The surface covered by this antibody Fv was mostly loop: an exposed stretch bearing a glutamine, a phenylalanine and acidic side chains, bordered by neighbouring turns and short pieces of strand. It belonged to a bacterial protein, the dihydrolipoyllysine-residue acetyltransferase component of the pyruvate dehydrogenase complex. All structures and outcomes here were computed rather than measured, with each mutation judged by how a model rated the predicted interface.

Target sequence: MATTDVIMPQLGFDMEEGTIQRWLKQEGDHVERGEALAEVETEKVTLQVESYSTGTLTKIIKGEGETVPVGEKIGEIDEE

Starting antibody: VH: EVQLQQSGPELVKPGASVKVSCKASGYNFLVYALYWVKQNHGESLEWIAYILPLPTIAFYNQKFQGKATVTLDKSSSTAFMHLNSLTSEDSAVYYCARNTARDSFWGQGTLVTVSA VL: QAVVTQESALTTSPGETVTLTCRSSTGDIAELYTVNWVQEKPDHLFSGLIGVKSRRYPGVPARFSGSLTGDKAVLTITGAQTEDEAIYFCALSTQFTAVFGGGTKLTVL

Predicted structure:
């Protein structure tokens, strides 16, 4: 099994950070590639963070209400 | 380490279309947006579009709506820009760029020449 | 859409301090926009210099600094060097849009 990081993506020009509005999945949930994992508020919009891989969301590292820099880890997926 | 390698120069006739590629390496392609920029003959720059890889969403400068279409191939870490209905006004050098709060990388440019 | 204005050309000498300016027709730059400065050297070689909150990108010499006041963004080169001869663009961006200035050609003699 391989572990894949869930990363705060860049969702706009020169975006420094995003605020996690909510997680749409819980630790232990199965997730499919392309499935929405969390909602992130940027300065003007809320966008979804999607899974790159299929597997199990094993860790939520940054929770709801946390502001996280682009490129930092917010969770982990154990790949099937 | 980070590289944006663009496709080679294009010589095309008016009314044709062209597709410029930008292959990214050295970073997680799915985390960061890519920008497309036009450098006009007079050396001025115009932002054309940028594209988010995941979710895949493109945003356009209104001036280029209908002219440019940007897409990705996630499996090859390659971005594309398609320009349609070419005129002499579209003759320019086109760049892809990955610009974040932490770093900035530019492709080498793709010369597009529209000539009868 | 904003009009972003820069000096078209400036000349300086090695060792001199030179300032390049960037103005917006829509008003307060510091409140409305993120400012980026980009250098173009011969053969279409583009490099980012200054980004969010006037931070230098990695590898950019300390002689380059950025500042913002009201409707004006400033790039300062303290102790200009001959290799600083280039075209300098400012870009003003919001989350989803960006506008470039016309660029300043800096000659170092």
């Amino acid at each position: 099994m391989a572990t894949t990081d869930v990363i705060m993506p860049q969702l706009g020009f020169d975006m420094e950070e995003g605020t996690i509005q909510r997680w749409l999945k819980q630790e232990g949930d199965h997730v499919e590639r392309g499935e929405a994992l969390a909602e992130v508020e940027t300065e003007k919009v809320t966008l979804q963070v999607e899974s790159y891989s299929t597997g199990t969301l094993t860790k939520i590292i940054k929770g709801e209400g946390e502001t996280v820099p682009v490129g930092e880890k917010i969770g982990e997926i154990d790949e099937e | 380490e980070v590289q944006l390698q663009q496709s080679g120069p294009e010589l095309v006739k008016p009314g044709a279309s062209v597709k410029v590629s930008c292959k990214a390496s050295g970073y997680n392609f799915l985390v960061y947006a890519l920008y497309w920029v036009k450098q006009n003959h007079g050396e001025s720059l115009e932002w054309i579009a940028y594209i988010l890889p995941l979710p895949t969403i493109a945003f356009y400068n209104q001036k280029f709506q209908g002219k440019a279409t940007v897409t990705l191939d996630k499996s090859s870490s390659t971005a594309f820009m398609h320009l349609n209905s070419l005129t002499s006004e579209d003759s320019a050098v086109y760049y892809c760029a990955r610009n974040t709060a932490r770093d900035s990388f530019w492709g080498q440019g793709t010369l597009v020449t529209v000539s009868a | 859409q904003a009009v972003v204005t820069q000096e078209s050309a400036l000349t300086t000498s090695p060792g001199e301090t030179v300032t390049l300016t960037c103005r917006s027709s829509t008003g307060d730059i510091a409140e409305l926009y993120t400012v980026n400065w980009v250098q173009e050297k011969p053969d279409h070689l583009f490099s980012g210099l200054i980004g969010v909150k006037s931070r230098r990108y990695p590898g950019v010499p300390a002689r380059f600094s950025g500042s913002l006041t009201g409707d004006k963004a400033v790039l300062t080169i303290t102790g200009a060097q001959t290799e600083d001869e280039a075209i300098y663009f400012c870009a003003l961006s919001t989350q989803f849009t960006a506008v470039f200035g016309g660029g300043t050609k800096l000659t170092v003699l």

Heavy- and light-chain residues carry the prefixes H: and L:, target residues carry none, and numbering is sequential along each chain. Each variant was built on and compared with the reference, the best design up to that point.

H:Y50W, in CDR-H2, left the modelled interaction about the same. The tyrosine had rested against G12 and F13. Tryptophan kept only the G12 contact, while H:Y35 gained a hydrogen bond to Q10. The loss and gain may have offset each other, and the starting design remained the reference.

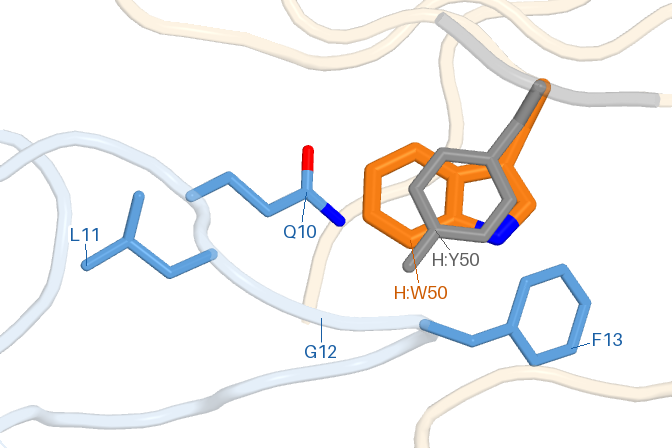
H:Y50W beside Q10, L11, G12 and F13, with the old side chain in gray, the new one in orange and target residues in blue. Each close-up shows one of several predicted models, with close polar atoms joined by dashes; the description keeps to bonds found in a majority of the models.

With H:L54R, also in CDR-H2, the modelled interaction became much weaker. Leucine had lain against the ring of Y52, whereas the arginine variant could not be placed reliably on the target. A long, charged side chain may be a poor substitute at this nonpolar contact, though no dependable structure showed why.

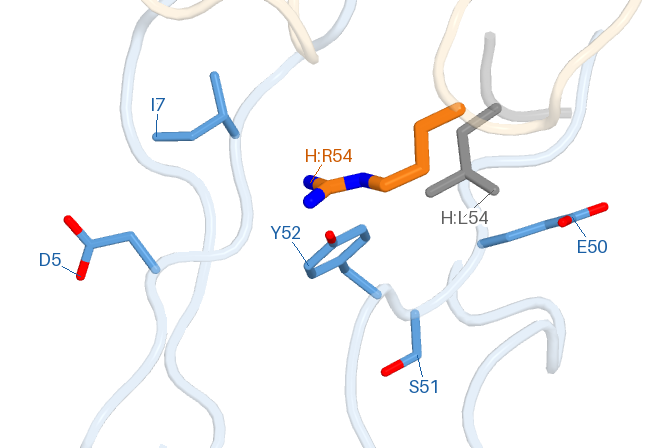
H:L54R with I7, E50, S51 and Y52 of the target.

H:L30I, in CDR-H1, strengthened the modelled interaction. Both isomers packed against Y52, so the contacts did not explain the gain. Isoleucine branches closer to the backbone and may have fitted the ring better. This variant became the reference.

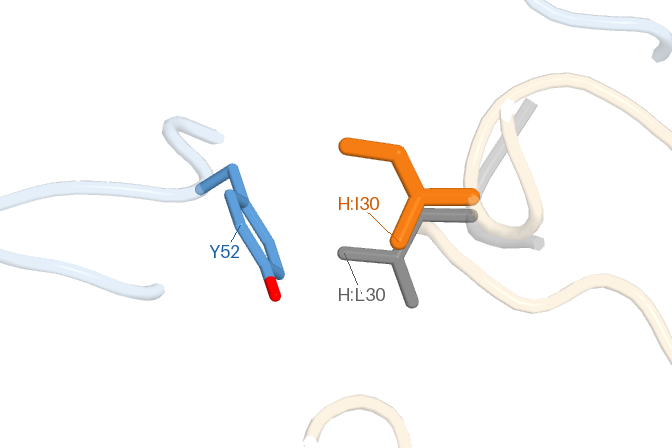
H:L30I next to target Y52.

The modelled interaction weakened with H:L52W in CDR-H2. Leucine had touched L11; tryptophan reached G12 and L47 as well, and H:Y50 gained a hydrogen bond to Q10. A broader contact was therefore no guarantee of improvement, perhaps because the bulky ring was hard to accommodate.

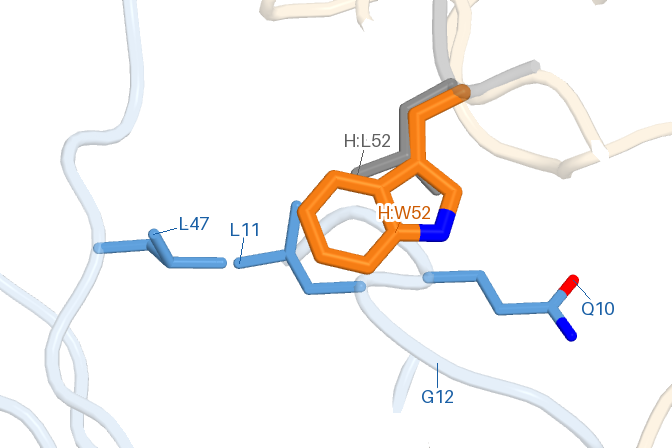
H:L52W among Q10, L11, G12 and L47.

H:P55K, further along that loop, made the modelled interaction far weaker. Proline had sat against E50, and a lysine might seem a natural partner for that acid, but the prediction yielded no trustworthy binding arrangement. Proline restricts the backbone, so its removal may have unsettled CDR-H2.

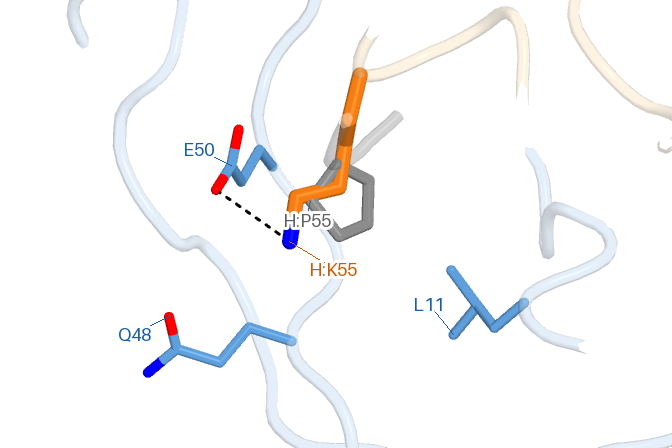
H:P55K near L11, Q48 and E50.

At the same position, H:P55Y gave a weaker modelled interaction. Tyrosine kept the E50 contact, added L11 and hydrogen-bonded to the backbone of Q48. However, the L:N36 and L:V52 contacts with D14 disappeared, as did the hydrogen bond from L:Q95 to T42, and H:K74 came near the similarly charged R33. The local gains seemed to cost the light chain part of its hold.

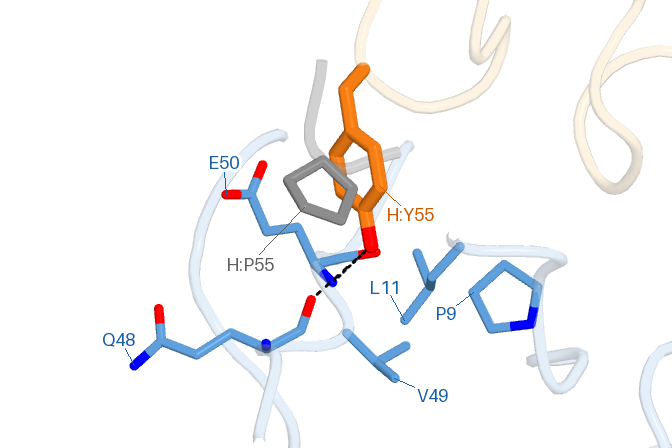
H:P55Y with P9, L11, Q48, V49 and E50.

Pairing H:I30L with L:T97G, in CDR-L3, weakened the modelled interaction. The restored leucine still met Y52, and glycine, like the threonine before it, only grazed F13. H:R102 gained a salt bridge to E72, but L:N36 and L:V52 lost contact with D14. The result agreed with the earlier preference for isoleucine, although the glycine's share could not be separated.

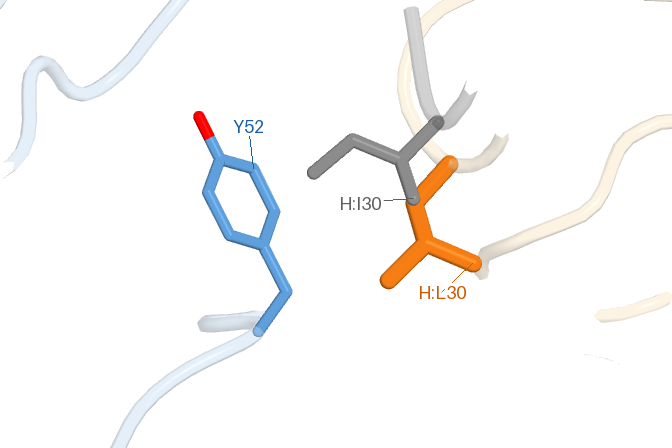
H:I30L beside target Y52.

A much weaker modelled interaction followed H:Y32E in CDR-H1. The tyrosine had packed against V70, while glutamate lost that contact and merely brushed Q10. New packing between H:A33 and Q10 did not compensate. The likely cost was giving up a broad ring against a hydrophobic residue, possibly compounded by adding negative charge near an acidic target.

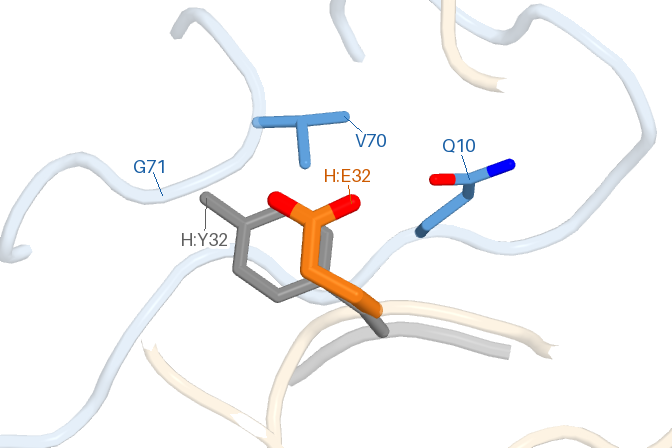
H:Y32E near Q10, V70 and G71.

H:A33L/H:P55R, spanning CDR-H1 and CDR-H2, also weakened the modelled interaction. Leucine preserved the alanine's backbone hydrogen bond to Q10 and added packing on Q10 and G12, while arginine formed a salt bridge with E50. These attractive contacts did not explain the decline. Loss of the proline was again a suspect, but crowding by the leucine could not be excluded.

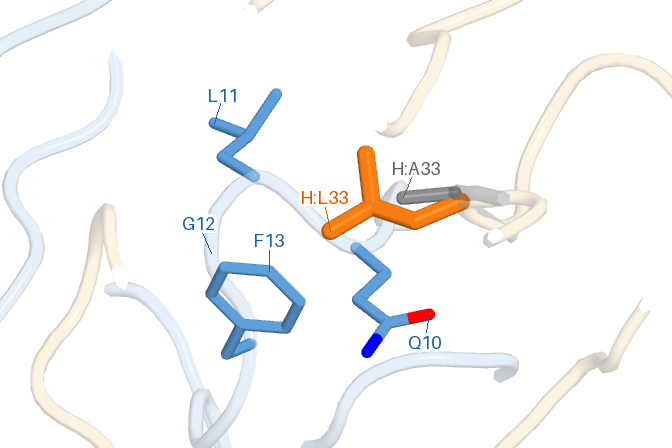
H:A33L against Q10, L11, G12 and F13.

For H:P55D/L:K53Y, the modelled interaction was weaker. Aspartate placed a negative charge near E50, and the tyrosine in CDR-L2 touched E16 without the salt bridge that lysine had made. H:W47 also lost F13, and H:L54 lost Y52. Both mutations looked electrostatically unfavorable, so neither could be singled out.

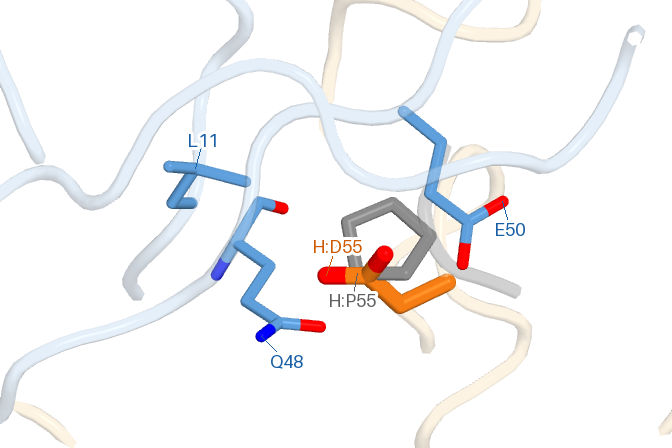
H:P55D with L11, Q48 and E50.

H:Y32W made no appreciable difference to the modelled interaction. Tryptophan retained the packing on V70 and extended to Q10. Set beside the glutamate result, this suggested that the position needed an aromatic or similarly broad surface, with little to gain from extra size. The reference kept its tyrosine.

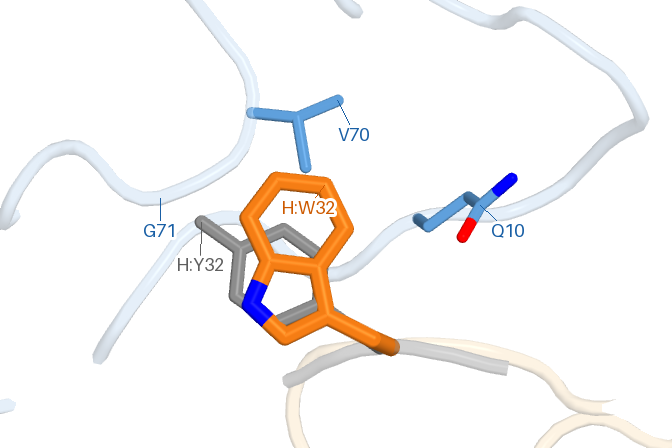
H:Y32W alongside Q10, V70 and G71.

The light-chain pair L:K53V/L:T94I weakened the modelled interaction. Valine gave up the salt bridge to E16 and found no lasting partner. In CDR-L3, threonine's faint contact with F13 became an equally faint one between isoleucine and K44. The H:W47 contact with F13 and the L:Q95 hydrogen bond to T42 were lost too. The missing salt bridge was a plausible cause, though L:K53 was never changed alone.

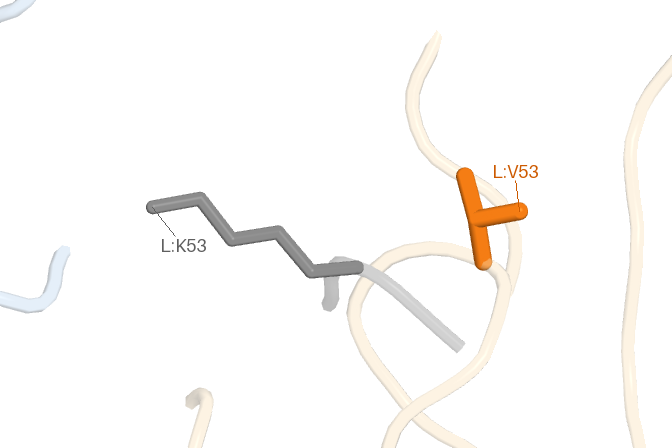
L:K53V with the old binder laid onto the new pose and no target residue close enough to be drawn.

Under H:T100R/L:T97Q, in CDR-H3 and CDR-L3, the modelled interaction grew much weaker. H:T100 had skimmed Q10 and D14, and arginine skimmed Q10 and V70 instead. Glutamine stayed only marginally in touch with F13, while L:Q95 gained a hydrogen bond to the E43 backbone. Such small changes did not account for so large a drop; either longer side chain might have disturbed its own loop.

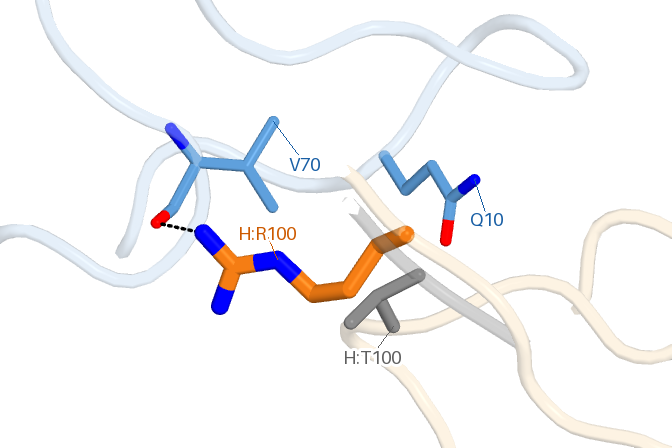
H:T100R near Q10 and V70.

L:S93K, in CDR-L3, made the modelled interaction much stronger. Serine had packed against F13 and hydrogen-bonded to D14; lysine kept only the packing. Elsewhere, H:Y50 gained a hydrogen bond to Q10 and H:W47 lost F13. The contacts alone did not explain the gain, but lysine's hydrocarbon stem could suit the phenyl ring while its charge complemented nearby D14. This variant became the reference.

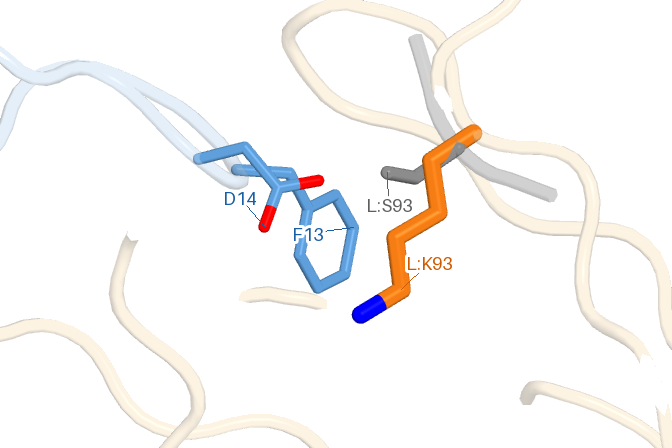
L:S93K beside F13 and D14.

The modelled interaction strengthened with H:Y50L/H:P53V in CDR-H2. Leucine kept the packing on G12 and F13 while giving up tyrosine's hydrogen bonds to Q10 and the G12 and F13 backbone. Neither proline nor valine at H:53 made steady contact with the target. H:W47 regained F13, H:A33 packed on Q10, and L:K93 now formed a salt bridge with D14, although H:N99 lost its hydrogen bond to that residue. The loop may have settled more snugly, but neither mutation could be credited alone. Both were carried forward.

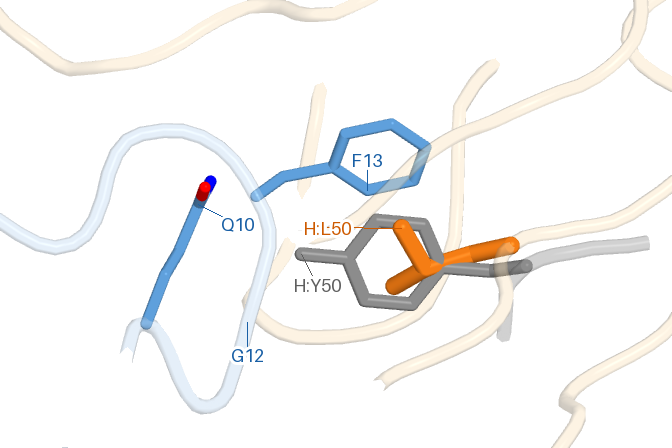
H:Y50L with Q10, G12 and F13.

The best design overall thus carried H:L30I/H:Y50L/H:P53V/L:S93K. Its interface was predicted with confidence, and its modelled interaction was far stronger than that of the starting antibody.

Final antibody: VH: EVQLQQSGPELVKPGASVKVSCKASGYNFIVYALYWVKQNHGESLEWIALILVLPTIAFYNQKFQGKATVTLDKSSSTAFMHLNSLTSEDSAVYYCARNTARDSFWGQGTLVTVSA VL: QAVVTQESALTTSPGETVTLTCRSSTGDIAELYTVNWVQEKPDHLFSGLIGVKSRRYPGVPARFSGSLTGDKAVLTITGAQTEDEAIYFCALKTQFTAVFGGGTKLTVL

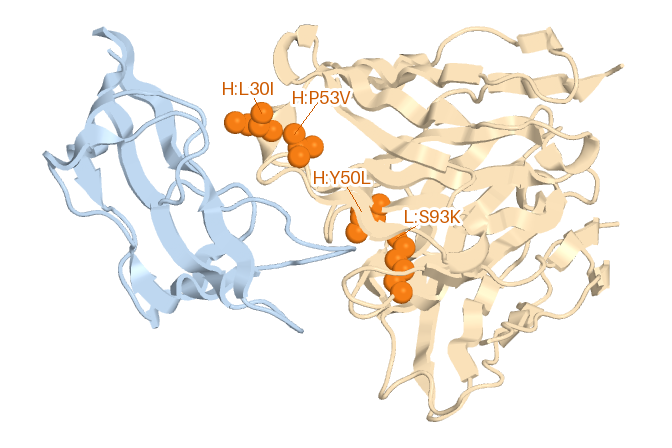
The whole final complex, with the target in pale blue, the binder in pale orange and the side chains that differ from the start as orange spheres.

Overall, the predictions favored a binder that enclosed the target loop from Q10 to E16. H:V31, H:A33 and H:N99 held Q10 through hydrogen bonds involving the backbone. H:Y35, H:W47, H:L50, L:K93 and L:A98 surrounded F13 with aromatic and aliphatic surface, while L:Q95 hydrogen-bonded to its backbone and to T42. The acidic residues suited positive or polar partners: L:K93 and L:N36 for D14, and L:K53 and L:R55 for E16.

Around that core, the predictions favored isoleucine at H:30 and leucine at H:54 against Y52, an aromatic ring at H:32 against V70, leucine at H:52 against L11, and proline at H:55. They argued against putting charge into the nonpolar contacts at H:32 and H:54, enlarging H:52, and, less certainly, removing the lysine at L:53. Every variant that replaced H:P55 fared worse, even one that made a salt bridge, so a new contact was worth judging only by its effect on the whole modelled interface.